Interviewer: What is the target, and where does the binder sit?

Designer: It is Csm2, a CRISPR system protein from Cyanophyceae, possibly just one domain of it. The binder, a nanobody, is modelled against a helical face that mixes hydrophobic and charged side chains. Every structure and effect here comes from computer prediction, not measurement.

Interviewer: The target sequence is: MVDRIGKFKTGLREYQIKDMVDDTQNLGERLAKNLKTNQVRKFLDAVNRLKAQPEKEKDFEEIKSGVQLLRPQLAYAAARQKSAVDLQLVMEAAINQINEAEDFTRFVQLTESIIAYHKAAGGKD

The starting nanobody is: QVQLQESGGGLVQPGGSLRLSCAASGSTSSIYMTGWYRQPPGKQREWVATITGSGLLLYADSVKGRFAISRDNAKNTVYLQMNDLKPEDTAVYYCNAFLGSSESWGQGTQVTVSS

Predicted complex (target, then binder):
């Protein structure tokens, strides 16, 4: 997953939905074993706050800057739980591939898919 | 606060169809994704399908190709179209709205598939 994302040449928009859904199903099911639902929920809340910003050209630079602020949240989660390291590595690889607005749209879809499968696999509170 | 009301359950013969509805009220703009879960008699609740805020459609393997989730944003309603129903689909179906820090469940609607 990390290696696939790292090979994209133009950005995260190259992530085919079929491949993304399969990859995130595998990751979400693994995360559900050891990563608590509230850790996943907090990250989704942060991503959704960025999504609410306008998507115009100037607004994308603000989104791009705001996306970098997700890195400390991922690092904190990974420092507290070893199971969050896989999430950190995947999400940081995806952040590195956000060059244009369409890449951010795919990043939102990636995040939603991970959380949906984590929840579906019984990542229960 | 979000409140959910399911409807559309009932008794149907094998091979039949039903359409479930989940009407949301309250702070509906706070919903990140909406899903359907089901609890078969004597079994644990299991995931069926999810529609995300970005419009991704996700399905459990047992229902792929037979069930279709959709959303009408104007009505704040999520639908589950269930086709080619089997006795194994007999369950109470629950709607779930995921809001991030919290979630809401409906009261459930009974689906019974019996010859």
């Amino acid at each position: 997953m990390v290696d696939r994302i790292g090979k994209f040449k133009t950005g995260l928009r190259e992530y085919q939905i079929k491949d993304m859904v399969d990859d995130t199903q595998n990751l979400g099911e693994r995360l559900a074993k050891n990563l608590k639902t509230n850790q996943v929920r907090k990250f989704l809340d942060a991503v959704n706050r960025l999504k609410a910003q306008p998507e115009k050209e100037k607004d994308f630079e603000e989104i791009k800057s705001g996306v970098q602020l997700l890195r400390p949240q991922l690092a904190y989660a990974a420092a507290r739980q070893k199971s969050a390291v896989d999430l950190q590595l995947v999400m940081e690889a995806a952040i590195n591939q956000i060059n244009e607005a369409e890449d951010f749209t795919r990043f939102v879809q990636l995040t939603e898919s991970i959380i949906a499968y984590h929840k579906a696999a019984g990542g229960k509170d | 606060q979000v409140q959910l009301q399911e409807s559309g359950g009932g008794l149907v013969q094998p091979g039949g169809s039903l359409r479930l509805s989940c009407a949301a009220s309250g702070s509906t703009s706070s919903i990140y994704m909406t899903g359907w879960y089901r609890q078969p008699p004597g079994k644990q609740r299991e995931w069926v399908a999810t529609i995300t805020g970005s419009g991704l459609l996700l399905y459990a393997d047992s229902v792929k190709g037979r069930f279709a989730i959709s959303r009408d944003n104007a009505k704040n309603t999520v639908y589950l179209q269930m086709n080619d129903l089997k006795p194994e689909d007999t369950a109470v179906y629950y709607c779930n709205a995921f809001l991030g820090s919290s979630e809401s469940w409906g009261q459930g609607t009974q689906v019974t598939v019996s010859s």

With each chain numbered sequentially, not by an antibody scheme, where does the binder mutant Ser54Pro + Glu103Thr belong: stronger, weaker or unchanged?

Designer: Far weaker, by prediction. Ser54 in CDR2 hydrogen-bonds to target Glu112 through both backbone and side chain, and Glu103 in CDR3 forms a salt bridge with target Lys119. The mutant cannot be placed reliably, so I can only infer that losing the hydrogen-bond donors, the charge, or both is costly.

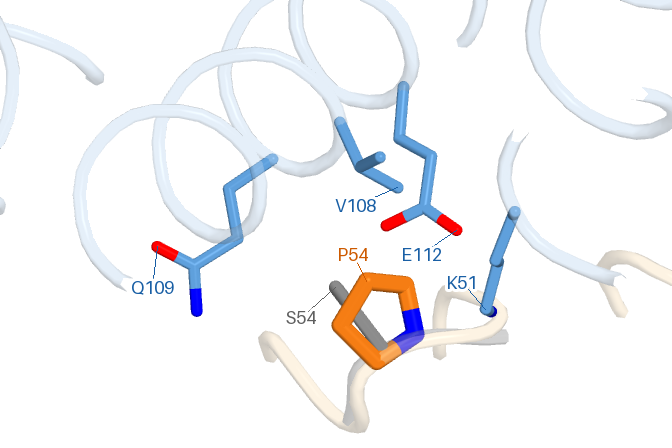
Ser54Pro laid onto the earlier pose near target Glu112, with the old side chain gray, the new one orange and target residues blue. Only one of the repeated predictions is pictured each time, with dashes for its possible hydrogen bonds; the text goes by what most predictions agree on, which may be fewer bonds.

Interviewer: Is the effect of Tyr32Ile + Ser54Gln + Leu56Ala on affinity positive, negative or null?

Designer: Strongly negative, as computed. In CDR1, Ile32 still meets target Leu44 and Asn48 but loses tyrosine's hydrogen bond to Asp45. Gln54 gains some packing yet keeps only the backbone bond to target Glu112, and the short Ala56 gives up target Ile17 and Gln109. Any of these losses may contribute.

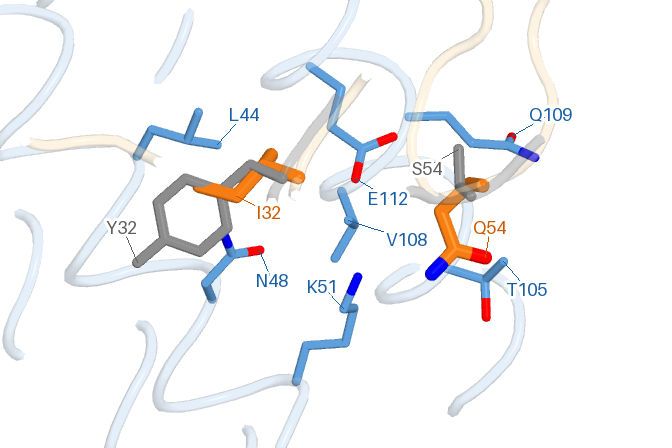
Ser54Gln and Tyr32Ile with target Leu44, Asn48 and Glu112.

Interviewer: My colleague thinks Leu56His + Phe98Ile + Gly100Met binds more poorly than the start. Is that so?

Designer: Yes, the prediction agrees. His56 keeps leucine's partners, but Ile98 loses phenylalanine's contact with target Ile115. Met100 trades a backbone bond to target Arg41 for packing against Asp45, and binder Asn96 loses its bond to target Lys119.

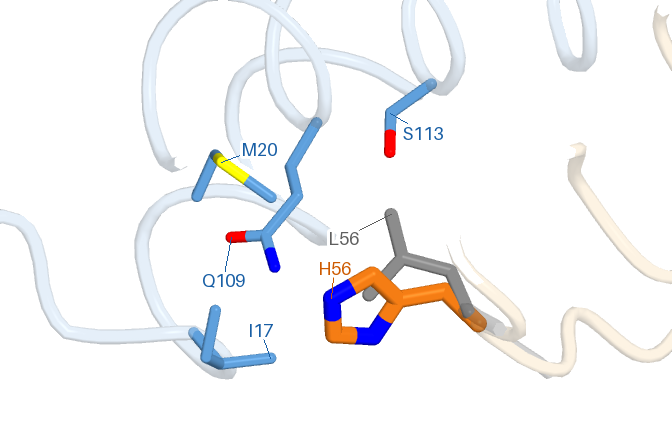
Leu56His with target Ile17 and Gln109.

Interviewer: I'm curious whether Tyr32Ser + Leu58Tyr + Gly100Leu holds the target more firmly.

Designer: No, less firmly in the model. Tyr58 adds a hydrogen bond to target Ser113, and Leu100 reaches target Asp45. However, little Ser32 abandons the target patch of Leu44, Asp45 and Asn48, which may outweigh those gains.

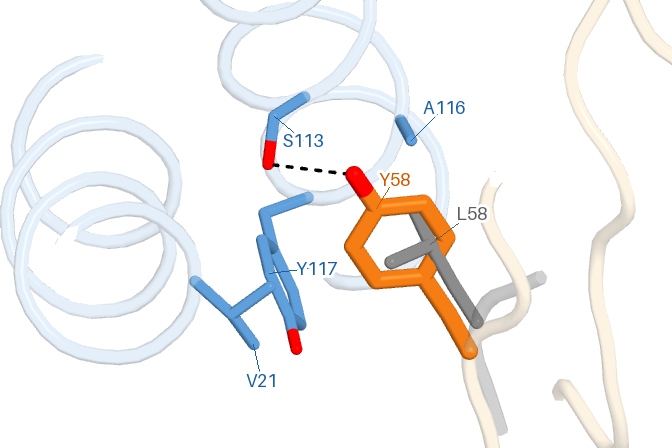
Leu58Tyr with target Val21, Ser113, Ala116 and Tyr117.

Interviewer: Pick a word for Tyr32Asp + Gly100Arg + Glu103Asp: stronger or weaker?

Designer: Stronger, as predicted, making this the best design so far. Arg100 forms a salt bridge with target Asp45, and Asp103 pairs with target Arg41 as well as Lys119. Asp32 leaves target Asp45 but still touches Leu44 and hydrogen-bonds to Asn48. The backbones of binder Leu99 and Ser102 also bond to target Arg41. Better charge pairing is a plausible reason, though no substitution is isolated. All three carry forward.

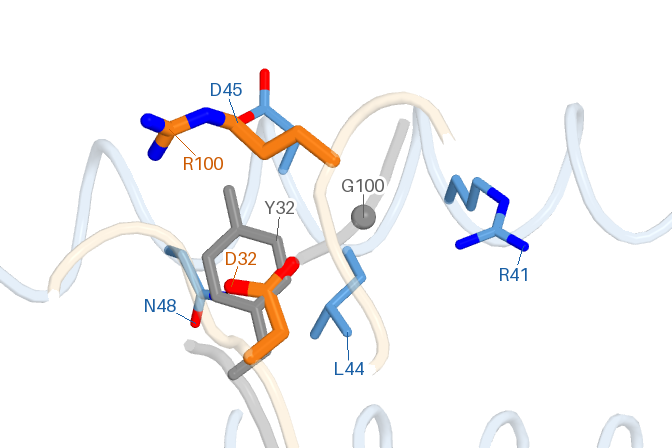
Tyr32Asp and Gly100Arg with target Arg41, Leu44, Asp45 and Asn48.

Interviewer: Is adding Thr52Ser + Asp103Gly likely to gain or lose affinity?

Designer: It is expected to lose affinity. Ser52 preserves threonine's hydrogen bond and packing with target Glu112, whereas Gly103 forfeits the salt bridges to target Arg41 and Lys119. The missing carboxylate seems the likelier cause.

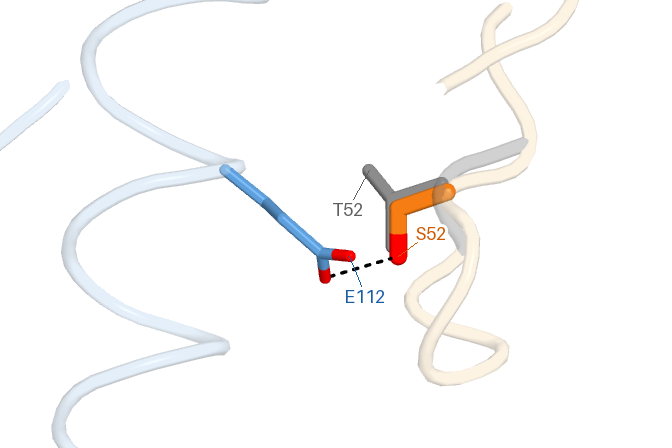
Thr52Ser with target Glu112.

Interviewer: How would you sort Thr52Trp + Gly53Lys: stronger, weaker or unchanged?

Designer: Much weaker, in the prediction. Trp52 spreads over target Leu44, Ile115 and Ala116, but Lys53 finds no lasting partner, and binder positions 53 and 54 lose their backbone bonds to target Glu112. The added bulk probably displaces the loop from that carboxylate.

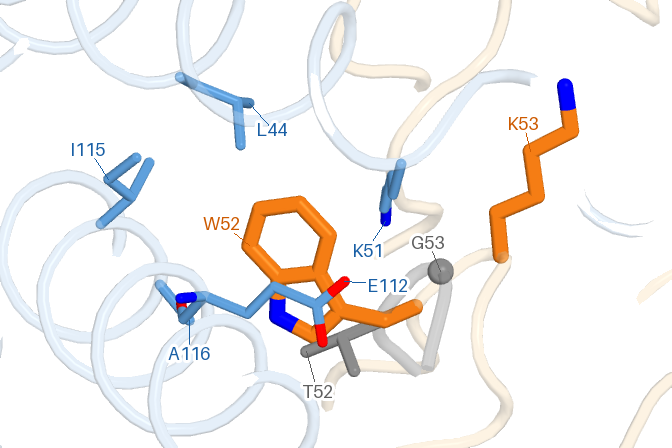
Thr52Trp and Gly53Lys with target Leu44, Glu112, Ile115 and Ala116.

Interviewer: Does Leu58Ile + Asp103Thr have a positive, negative or null effect?

Designer: The computed effect is negative. Ile58 retains target Val21 and Tyr117 and adds Ala116. Thr103 hydrogen-bonds to target Asp125 in place of the salt bridges, perhaps a poor exchange beside two positive side chains.

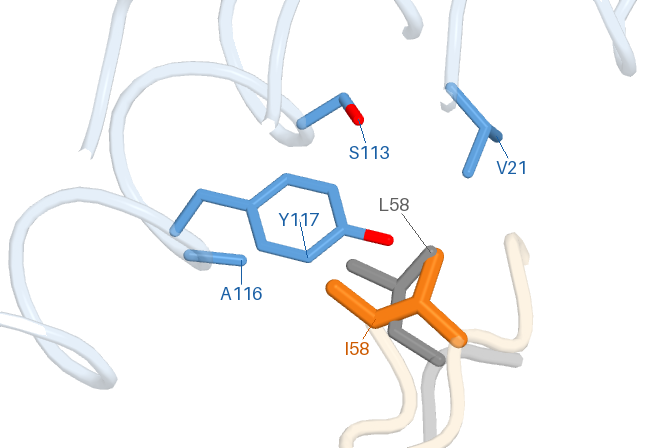
Leu58Ile with target Val21, Ala116 and Tyr117.

Interviewer: My colleague expects Leu58Ile + Arg100Gly to trail the best design so far. Do you agree?

Designer: Yes, predicted binding falls. Ile58 again adds target Ala116, while Gly100 loses the salt bridge to target Asp45, and binder Leu99 loses its backbone bond to target Arg41. That suggests the arginine matters, although Leu58Ile could be costly in both mutants.

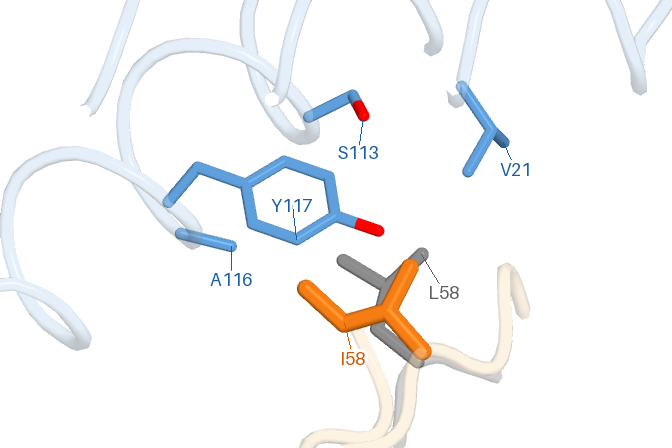
Leu58Ile with target Val21, Ser113, Ala116 and Tyr117.

Interviewer: Does Leu99Trp + Asp103Gln leave the target more firmly bound?

Designer: No, less firmly, as modelled. Trp99 loses leucine's backbone bond to target Arg41 and makes no consistent contact. Neutral Gln103 hydrogen-bonds to target Lys119 but cannot replace aspartate's charge pairing.

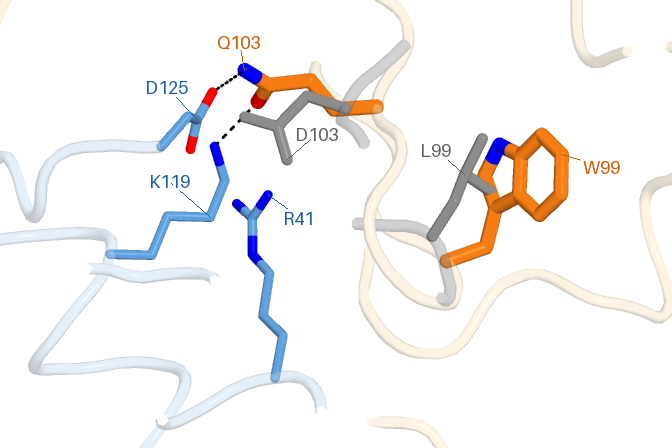
Asp103Gln and Leu99Trp with target Arg41, Lys119 and Asp125.

Interviewer: Which word suits Asp32Phe + Leu99Thr, stronger or weaker?

Designer: Stronger, by prediction, so both substitutions join the best design so far. Phe32 gives up the hydrogen bond to target Asn48 but lies across Leu44, Asp45 and Asn48. Thr99 keeps the backbone bond to target Arg41. The ring may cover its patch better while removing a negative charge near target Asp45, but threonine could contribute too.

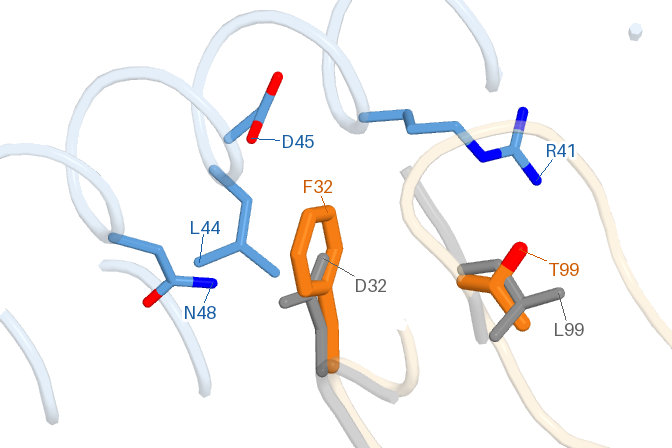
Asp32Phe and Leu99Thr with target Arg41, Leu44, Asp45 and Asn48.

Interviewer: From there, should Phe32Asn + Ser54Lys + Asp103Trp gain or lose affinity?

Designer: A large loss is predicted. No dependable arrangement emerges, so the new contacts are unknown. The substitutions remove the ring on target Leu44, the hydroxyl bonded to Glu112, and the charge paired with Arg41 and Lys119.

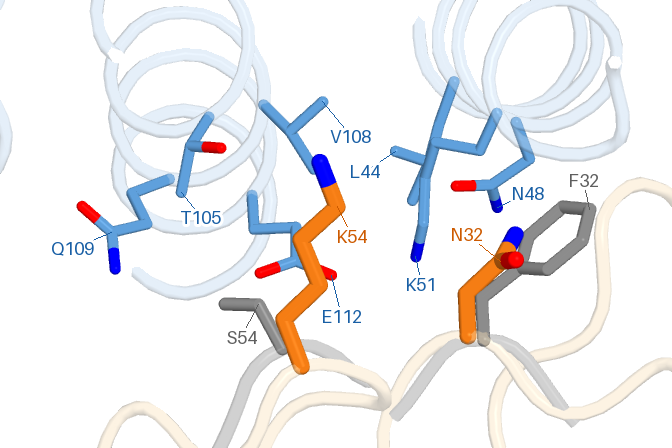
Phe32Asn and Ser54Lys laid onto the earlier pose, with target Leu44, Asn48 and Glu112.

Interviewer: Which bin takes Leu56Ile + Asn96Pro + Asp103Tyr: stronger, weaker or unchanged?

Designer: Far weaker, as computed, with a placement too uncertain to read. Beforehand, Leu56 rests against target Ser113 and Asn96 only grazes target Lys119. Tyrosine removes Asp103's charge, and proline might distort the base of CDR3.

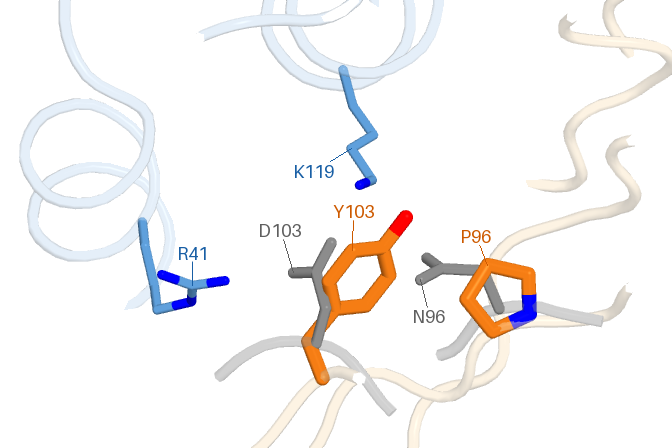
Asp103Tyr and Asn96Pro laid onto the earlier pose, with target Arg41 and Lys119.

Interviewer: Is Ser54Thr + Leu56Phe + Phe98Tyr positive, negative or null for affinity?

Designer: Negative, in the model. Thr54 keeps serine's bonds to target Glu112, Phe56 moves from target Ser113 to Ile17, Met20 and Val21, and Tyr98 retains phenylalanine's partners. These contacts do not explain the decline.

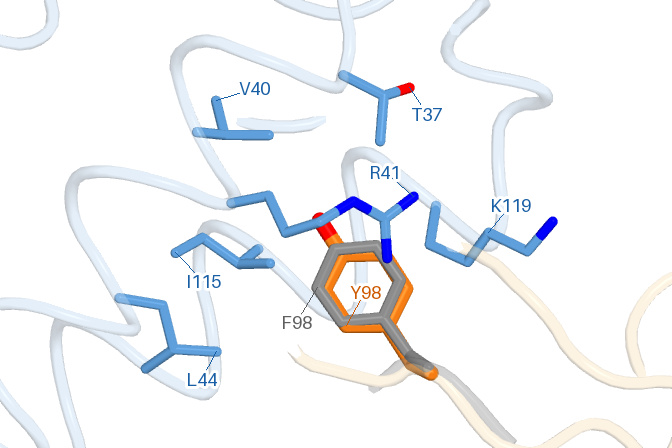
Phe98Tyr with target Thr37, Arg41, Ile115 and Lys119.

Interviewer: My colleague suspects Thr52Val + Ser101Asp binds more poorly. What is your view?

Designer: No, predicted binding is comparable, and neither substitution is kept. Val52 stays against target Glu112 without threonine's hydrogen bond, and Asp101, like serine, only brushes target Arg41. The hydroxyl at binder position 52 seems dispensable, unless the aspartate offsets its loss.

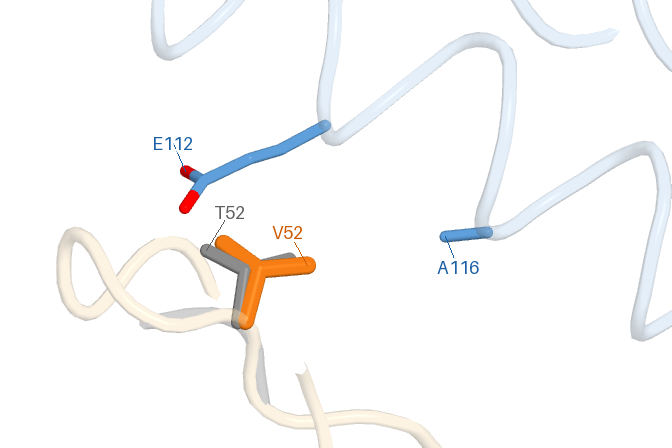
Thr52Val with target Glu112 and Ala116.

Interviewer: I wonder whether Met33Ile + Phe98His + Ser102Pro grips more firmly than the best design so far.

Designer: No, far less firmly, by prediction. Ile33 keeps target Ile115 but loses Glu112 and Ala116. His98 keeps target Arg41 but loses Thr37, Ile115 and Lys119. Pro102, like serine, hardly meets the target. Thinner central packing is a likely cause, though proline may also alter the loop.

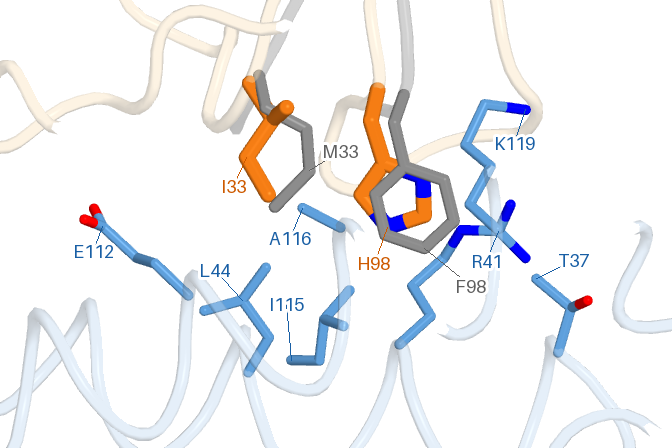
Phe98His and Met33Ile with target Arg41, Glu112, Ile115 and Lys119.

Interviewer: Which design is best overall?

Designer: The one carrying Tyr32Phe + Leu99Thr + Gly100Arg + Glu103Asp, predicted to bind far better than the start, with a confidently modelled interface. Its sequence is: QVQLQESGGGLVQPGGSLRLSCAASGSTSSIFMTGWYRQPPGKQREWVATITGSGLLLYADSVKGRFAISRDNAKNTVYLQMNDLKPEDTAVYYCNAFTRSSDSWGQGTQVTVSS

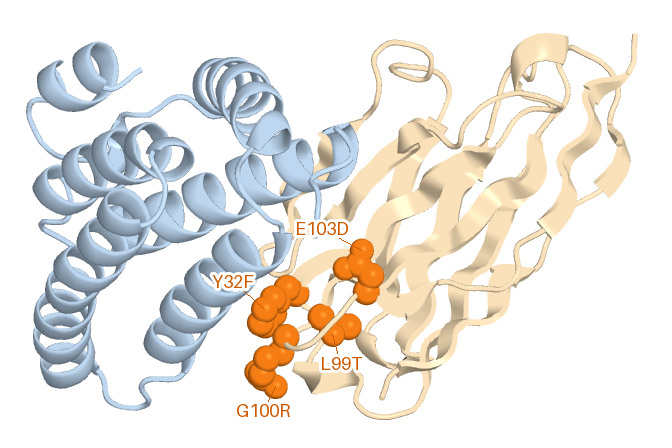
The final complex, with the target pale blue, the binder pale orange and side chains that differ from the start as orange spheres.

Interviewer: What does this target want from a binder?

Designer: The predictions favor complementary charges in CDR3: Arg100 for target Asp45, and Asp103 for target Arg41 and Lys119, supported by a backbone bond from binder position 99 to that arginine. In CDR2, they favor compact residues at 52 to 54, with Gly53 and Ser54 offering hydrogen bonds to target Glu112.

They also favor hydrophobic cover: Phe32 over target Leu44, Met33 and Phe98 around target Ile115, and Trp47 and Leu58 against target Tyr117.

Mutants that neutralize binder position 103, crowd the CDR2 turn or thin the central packing all fare worse, and extra contacts alone guarantee nothing. Because the substitutions come in groups, each of these preferences remains an inference.